What a minibinder needs at the loops of a beta flower domain protein

An arginine on an exposed loop offers a binder two things at once: a positive charge to pair with and a long carbon stem to pack against. What should sit opposite it, and opposite the greasy and polar loop residues around it? The target is a 4-fold beta flower domain-containing protein from Pseudomonadota, and the binder is a 94-residue helical minibinder. All structures here are computer models, and whether an edit helps, hurts or leaves binding unchanged was also judged by computation, not measured.

Target sequence: MTFSFYDKNGRAYAYSDDGVHIYTYVGKPIGYIHDESIYSISGKHIGYFNKGSLLDANGNTLLFTEKSSSGPLKPIRQLKPIKGIKQIMPIKGIRQIRPIKPITSLGWSSQTPESIFE
Starting binder sequence: GNSAISAALMRRLRRERRRINRLINLNDPIHRFIRRMVRDFLRILRRLRTREQARQFAEDNRPMLRAAVRRHLGPRGARYLDRMFRAIERFLAQ

Predicted structure:
Amino acid sequence: MTFSFYDKNGRAYAYSDDGVHIYTYVGKPIGYIHDESIYSISGKHIGYFNKGSLLDANGNTLLFTEKSSSGPLKPIRQLKPIKGIKQIMPIKGIRQIRPIKPITSLGWSSQTPESIFE
Amino acid sequence: GNSAISAALMRRLRRERRRINRLINLNDPIHRFIRRMVRDFLRILRRLRTREQARQFAEDNRPMLRAAVRRHLGPRGARYLDRMFRAIERFLAQ
């Protein structure tokens, strides 16, 4: 199962081919989906994967996928980049305790995916 | 350049938007946000140049708009929105 994560401008920032592991388009592993959340490789809680969208800690949408059914009005999706060769997935760090799930909003996050996944 | 969406279709969609707008409570910030989303949806749709762009845009936003309108504007709002999306889908299937 494959899907892409698009930002508020419709740019494909990242993708997953197995519904679990997340890569940038140059092949860098940046995180994974676990228990309706997204974590970084180091185990940092990035946000919530809810109804096909990645929500930040405040319930605002950071990224949406082709299957998103919630959040703000989605832009036209831009053409996906060509996928680079995947780097080997590192050993995952210990996951942070999942925070309390926020109330879902119809707004976009003020954060950028680049800043969140660093 | 030519829009993918006809003037006749746009007139029909604006009629349904007016019906949705009658259900908006302008003192409710969520209602105002929904009103803006429907307005912006039609503004963007009007400018799309290809039928494939129009299809993708409508499909990407139908579930969210339907859920928001149904939840906050009730079943009448949902019916007007459904009329909008059915009209778009029928037009694009031609």

The arginine is the target's Arg77. In the starting model, the binder's Asp60 forms a salt bridge with it and Gln56 packs beside it. Phe57 and Leu48 pack on the target's Ile76, Phe41 on Leu73 and Phe33 on Leu106. Asn61 hydrogen-bonds through its side chain to the backbone of Lys74, while Pro63 and Met64 cover Ser69, Ser70 and Leu73. Each round edits the best design so far.

Round 1. Problem: Position 57 lies on the binder's third helix. What happens with leucine in place of Phe57? Solution: The edit ranks better, and it becomes the best design so far. Phe57 packs on the target's Ile76, and Leu57 does the same. Both side chains are greasy, which suits isoleucine, but the contacts alone don't show why leucine comes out ahead.

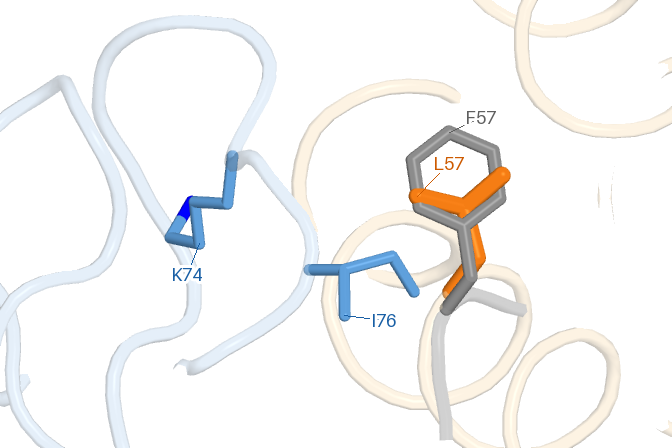
Leucine in place of Phe57, with the target's Lys74 and Ile76; the old side chain is gray, the new one orange and the target blue. Only one of the repeated predictions is pictured each time, with dashes for its possible hydrogen bonds; the text counts only contacts that most of the models share.

Round 2. Problem: Further along the same helix, does glutamate in place of Ala67 matter? Solution: It ranks about the same, so the best design so far stays as it was. Neither Ala67 nor Glu67 makes a steady contact with the target, which fits the absence of a clear change.

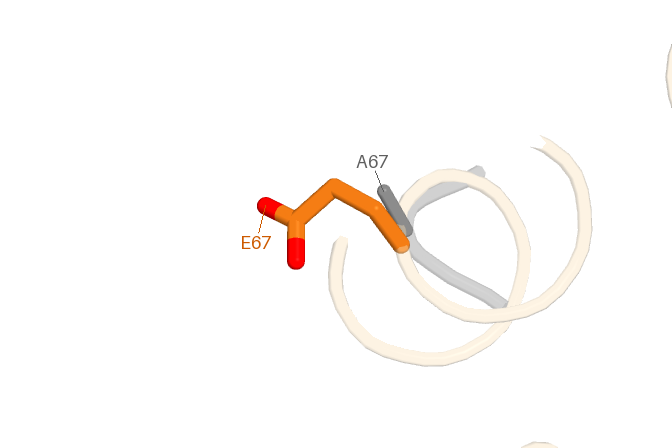
Glutamate in place of Ala67, with no target residue close enough to be drawn.

Round 3. Problem: Two edits arrive together, tyrosine in place of Phe33 on helix 2 and leucine in place of Asp60 on helix 3. How does the pair fare? Solution: It is far inferior by the score and is not kept. Tyr33 still packs on the target's Leu106 and adds a side-chain hydrogen bond to its backbone. Asp60, however, gives up its salt bridge with Arg77, and Leu60 packs on Phe64 and Lys74 instead. Losing the charge partner for arginine is a likely reason, though the pair isn't separated.

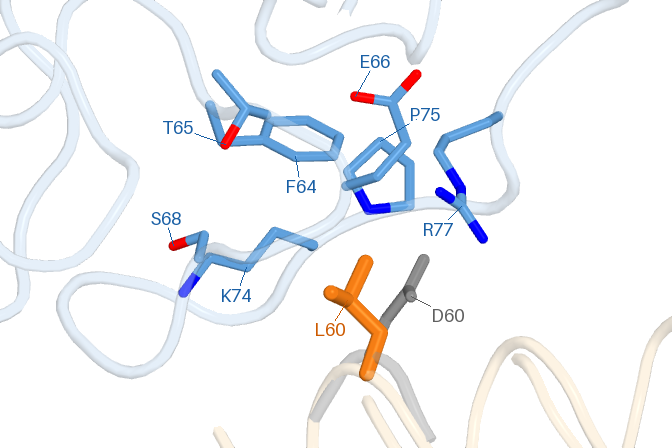
Leucine in place of Asp60, near the target's Phe64, Lys74 and Arg77.

Round 4. Problem: Leucine and isoleucine are equally greasy but branch differently. Does isoleucine in place of Leu57 serve as well? Solution: No, it ranks worse, and Leu57 stays. Ile57 keeps the contact with the target's Ile76 and adds Pro75, while the binder's Ile44 and Gln53 gain contacts with Leu73 and Ile76. The contact list looks richer, so it doesn't explain the result.

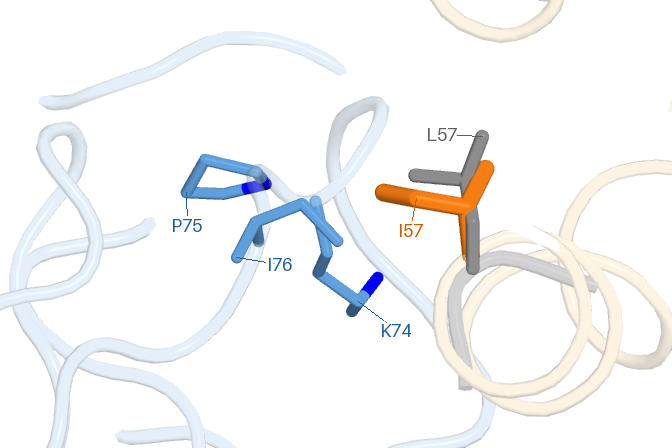
Isoleucine in place of Leu57, with the target's Lys74, Pro75 and Ile76.

Round 5. Problem: What follows from glutamate in place of Phe33, glutamate in place of Met64 and methionine in place of Leu65, all at once? Solution: The trio ranks far worse and is dropped. Beforehand Phe33 packs on the target's Leu106, Met64 reaches Ser70, Leu73 and Leu106, and Leu65 just grazes Leu73. Afterward the model can't place the binder reliably. Negative charges facing leucines are a plausible cause, but no single edit can be blamed.

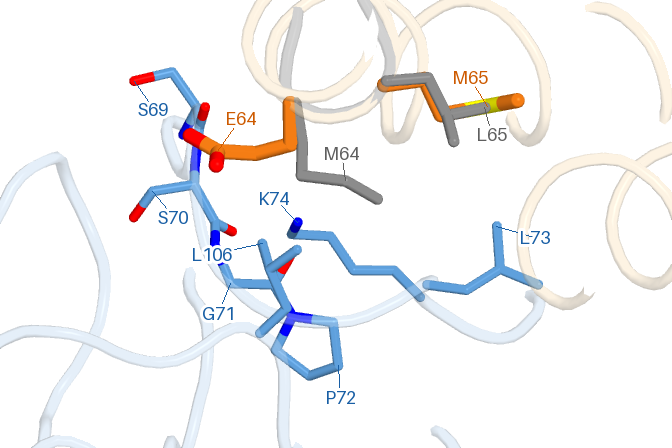
Glutamate in place of Met64 and methionine in place of Leu65, laid onto the earlier design's pose near the target's Ser70, Leu73 and Leu106.

Round 6. Problem: Can a small residue do the job at position 33? Here alanine replaces Phe33, alongside glutamate in place of Ala67. Solution: The pair is superior by the score and becomes the best design so far. Phe33 packs on the target's Leu106, whereas Ala33 only brushes it. Met37 now packs on Pro72 and Leu106, though Met64 loses Leu73. Glu67 still lacks a steady contact, and round 2 finds it about neutral alone, so the gain points to Ala33. Its smaller size may leave room for Met37.

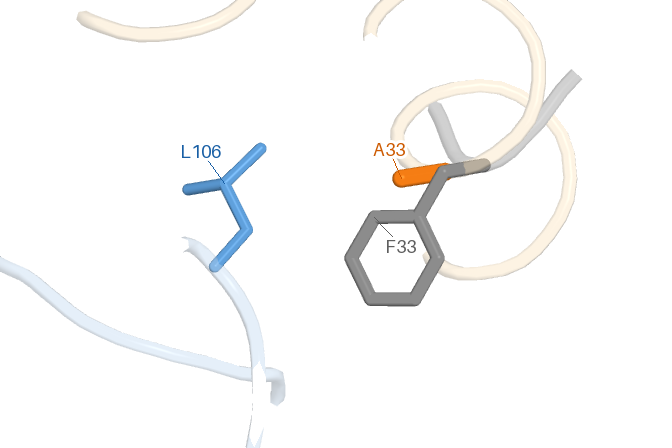
Alanine in place of Phe33, beside the target's Leu106.

Round 7. Problem: Must the greasy residue at position 41 on helix 2 be aromatic? Leucine takes the place of Phe41, and arginine the place of Glu59. Solution: The pair ranks about the same, so neither edit is carried forward. Leu41 packs on the target's Leu73 just as Phe41 does, and position 59 has no steady contact either way. Ala33 and Gln53 gain packing on Leu106 and Ile76, and Asp60 gains a backbone hydrogen bond to Lys74, but Pro63 loses Ser69. Leucine's greasy character probably suffices for the contact with Leu73.

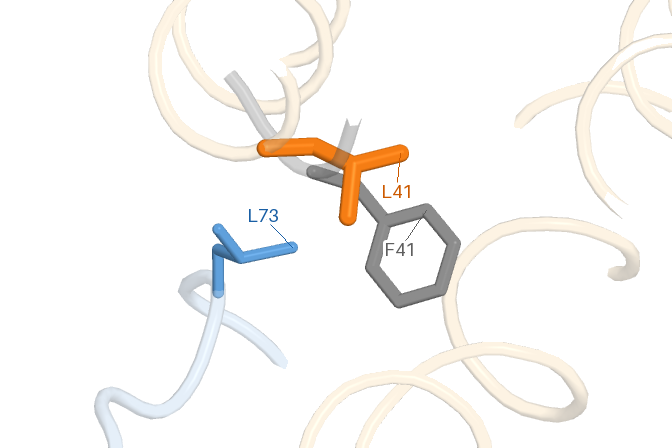
Leucine in place of Phe41, against the target's Leu73.

Round 8. Problem: How do lysine in place of Met37, glutamate in place of Met64 and valine in place of Ala68 perform together? Solution: They are far inferior by the score, and the best design so far stands. Met37 packs on the target's Pro72, Leu73 and Leu106, and Met64 on Ser70; Ala68 has no steady contact. With the edits, the predicted placement is no longer dependable. A charged lysine suits that greasy patch poorly, which may contribute, but the three edits remain entangled.

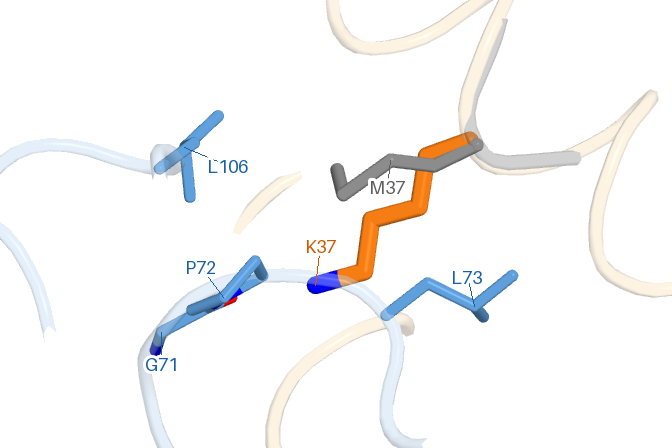
Lysine in place of Met37, laid onto the earlier design's pose near the target's Pro72, Leu73 and Leu106.

Round 9. Problem: Glutamine resembles an acid without the charge. What if it replaces Asp60 while glutamate replaces Leu48 in the loop before helix 3? Solution: The result ranks far worse and is set aside. Asp60 holds the salt bridge with the target's Arg77 and Leu48 packs on Ile76; after the edits the model settles on no trustworthy pose. Charge now seems to be in the wrong places, missing opposite arginine and present opposite isoleucine, though the share of each edit is unknown.

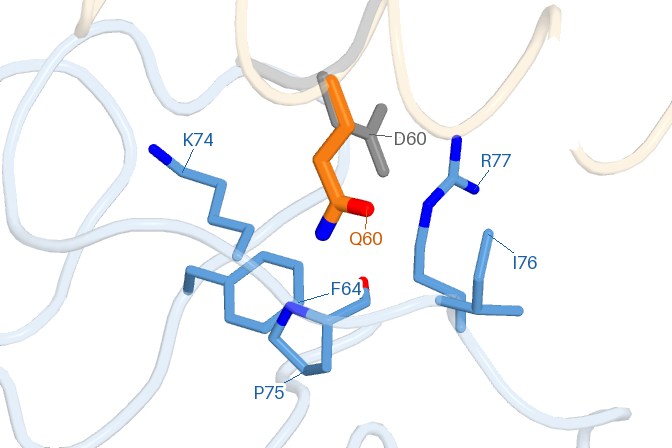
Glutamine in place of Asp60, laid onto the earlier design's pose near the target's Lys74, Ile76 and Arg77.

Round 10. Problem: What becomes of the design with valine in place of Ile44, lysine in place of Leu57 and asparagine in place of Asp60? Solution: It is far inferior by the score, and none of the three is kept. Ile44 only skims the target's Leu73, but Leu57 packs on Ile76 and Asp60 pairs with Arg77. Once edited, the binder has no reliable predicted position. Asparagine carries no charge to pair with arginine, a likely handicap, but the trio can't be untangled.

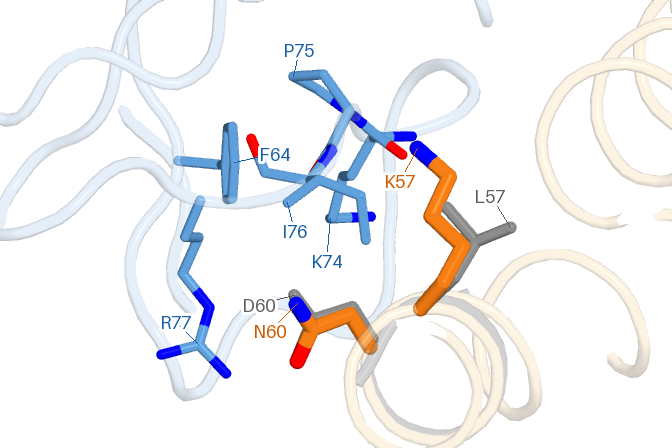
Asparagine in place of Asp60 and lysine in place of Leu57, laid onto the earlier design's pose near the target's Ile76 and Arg77.

Round 11. Problem: Does proline in place of Leu26, in a loop, disturb anything? Solution: It ranks about the same, and Leu26 stays. Neither residue has a steady contact with the target, consistent with a position that matters little to the modelled interface.

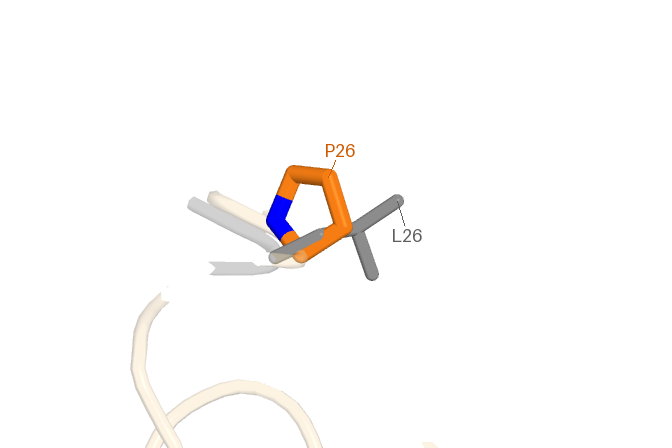
Proline in place of Leu26, with no target residue close enough to be drawn.

Round 12. Problem: Glutamate keeps aspartate's charge on a longer arm. How does it do in place of Asp60, with tyrosine in place of Phe41? Solution: The pair ranks worse and isn't adopted. Tyr41 still packs on the target's Leu73. Glu60 keeps the salt bridge with Arg77 and adds a backbone hydrogen bond to Lys74. Yet Gln56 loses both its packing on Arg77 and its hydrogen bond to that residue's backbone, and Pro63 loses Ser69. The longer acid may crowd its neighbors, but tyrosine could share the blame.

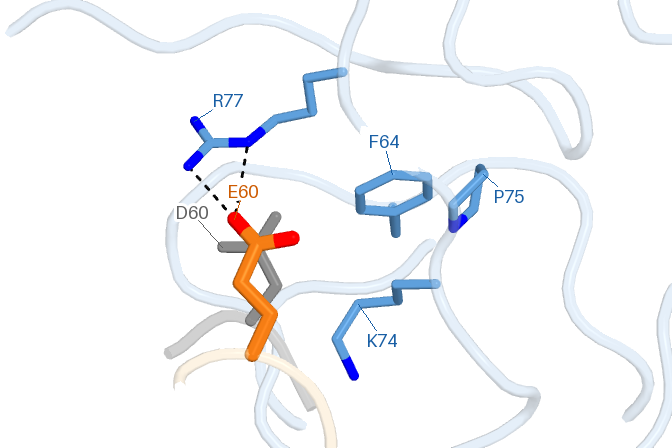
Glutamate in place of Asp60, near the target's Lys74 and Arg77.

Round 13. Problem: What do glutamine in place of Arg17 on helix 1, phenylalanine in place of Leu57 and valine in place of Met64 bring together? Solution: The trio is superior by the score and becomes the best design so far. Position 17 makes no steady contact before or after, and Phe57 keeps the packing on the target's Ile76. Met64 packs on Ser70; Val64 packs on Ser69, Ser70 and Lys74. Elsewhere Ile34 gains Leu106, Leu65 gains Leu73, and Glu67 forms a salt bridge with Lys51, while Gln56 loses its hydrogen bond to Arg77's backbone. The added contacts, including a pairing of opposite charges, may explain the gain, but no edit earns it alone.

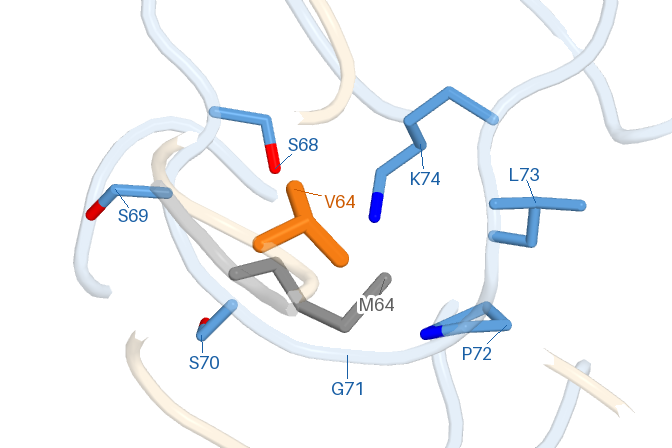
Valine in place of Met64, near the target's Ser69, Ser70 and Lys74.

Round 14. Problem: Can acids fill two neighboring positions, with glutamate in place of Asp60 and aspartate in place of Asn61? Solution: The pair ranks far worse and is rejected. Asp60 pairs with the target's Arg77, while Asn61 packs on Leu73 and Lys74 and hydrogen-bonds to Lys74's backbone. The edited binder gets no dependable pose. Swapping a neutral amide for a charge may upset that hydrogen bond, though Glu60 is also present.

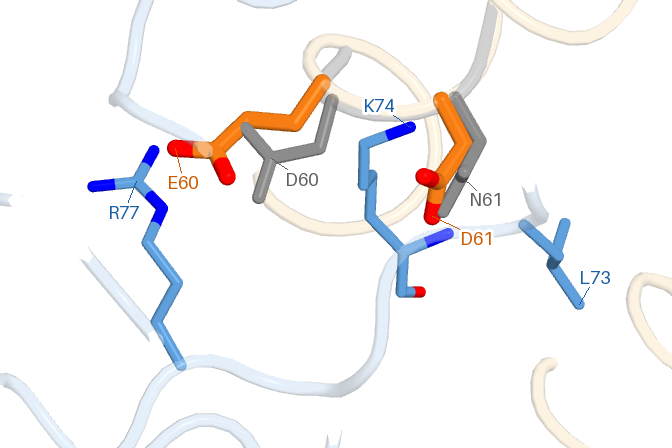
Aspartate in place of Asn61 and glutamate in place of Asp60, laid onto the earlier design's pose near the target's Leu73, Lys74 and Arg77.

Round 15. Problem: How small can position 41 go? Valine replaces Phe41 as glutamate replaces Asp60. Solution: This pair is far inferior by the score, and Phe41 and Asp60 remain. Val41 still packs on the target's Leu73, and Glu60 keeps Arg77 while also packing on Lys74. Ala33 gains Leu106, but Gln56 loses Arg77, Pro63 loses Ser69 and Val64 loses Lys74. Valine's smaller greasy surface may be part of the trouble, although Glu60 confounds the test.

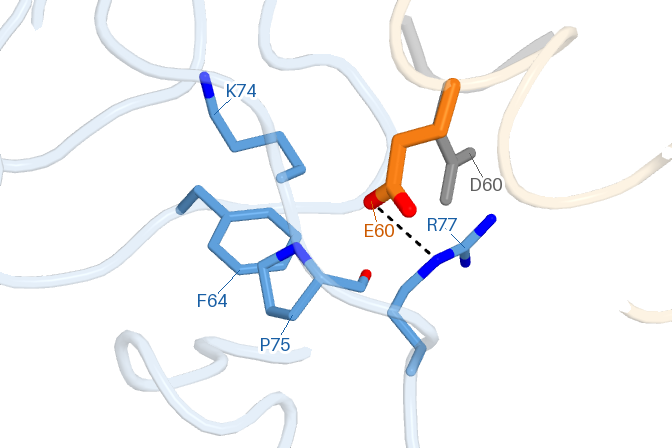
Glutamate in place of Asp60, near the target's Lys74, Pro75 and Arg77.

Round 16. Problem: What do two more polar residues do, serine in place of Ala33 and lysine in place of Leu65? Solution: They rank far worse together, and neither is kept. Ser33 grazes the target's Leu106 much as Ala33 does. Leu65 packs on Leu73, but Lys65 scarcely meets it, and Ile34 and Val64 lose Leu106 and Lys74. Charge where a greasy side chain met leucine is the likelier problem, without being proven.

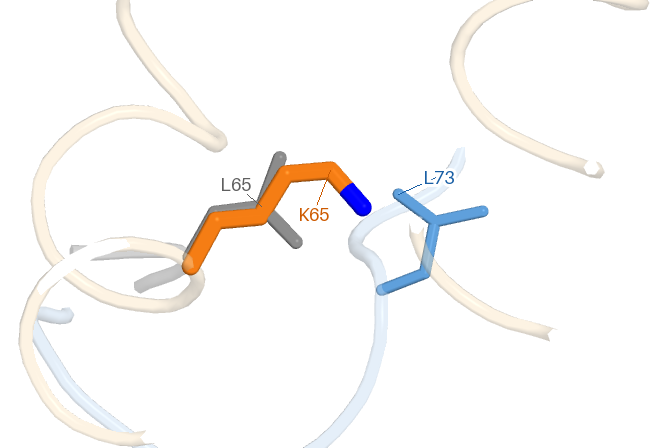
Lysine in place of Leu65, beside the target's Leu73.

Round 17. Problem: Does a hydroxyl group matter at position 57, with tyrosine in place of Phe57? Solution: The edit ranks about the same, so Phe57 stays. Both rings pack on the target's Ile76, and the added polar group seems to be tolerated.

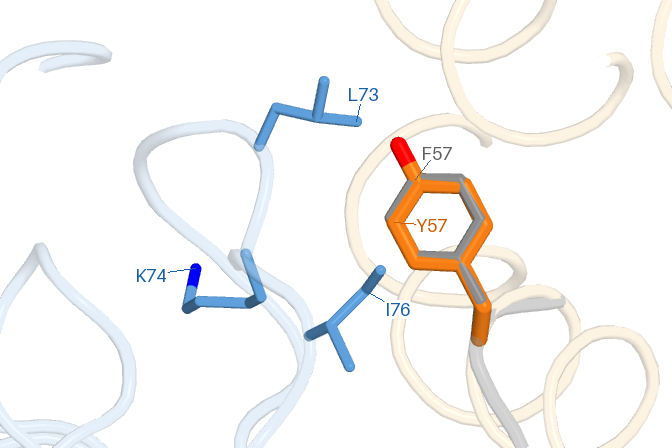
Tyrosine in place of Phe57, near the target's Leu73, Lys74 and Ile76.

The overall best is therefore the design from round 13. It ranks far better than the start, its modelled interface is confident, and it differs by Gln17, Ala33, Val64 and Glu67.

Final binder sequence: GNSAISAALMRRLRREQRRINRLINLNDPIHRAIRRMVRDFLRILRRLRTREQARQFAEDNRPVLREAVRRHLGPRGARYLDRMFRAIERFLAQ

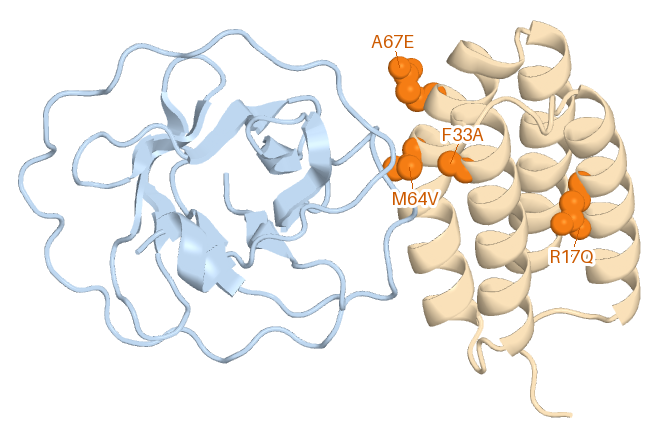
The whole final complex, with the target pale blue, the binder pale orange and the side chains that differ from the start as orange spheres.

What does this target want from a binder? The predictions favor an acid opposite Arg77, with aspartate at position 60: leucine, glutamine, asparagine and glutamate there all appear only in losing rounds, though always with other edits. They also favor greasy side chains over the target's greasy loop residues. Met37 covers Pro72 and Leu106, Phe41 and Leu65 cover Leu73, and Ile44, Leu48 and Phe57 cover Ile76. At 41, leucine looks comparable; at 57, leucine and tyrosine also serve, while isoleucine ranks worse. Alanine at 33 is favored over phenylalanine, leaving Leu106 to Ile34 and Met37. Asn61 holds Lys74's backbone, Gln56 packs on Arg77, and Pro63 and Val64 cover the serines. Glu67 is neutral at first but later pairs with Lys51. What to avoid, on this evidence, is charge at the greasy positions 33, 37, 48, 57, 64 and 65, since every round that places it there ranks far worse, even if shared edits leave each position's own part uncertain.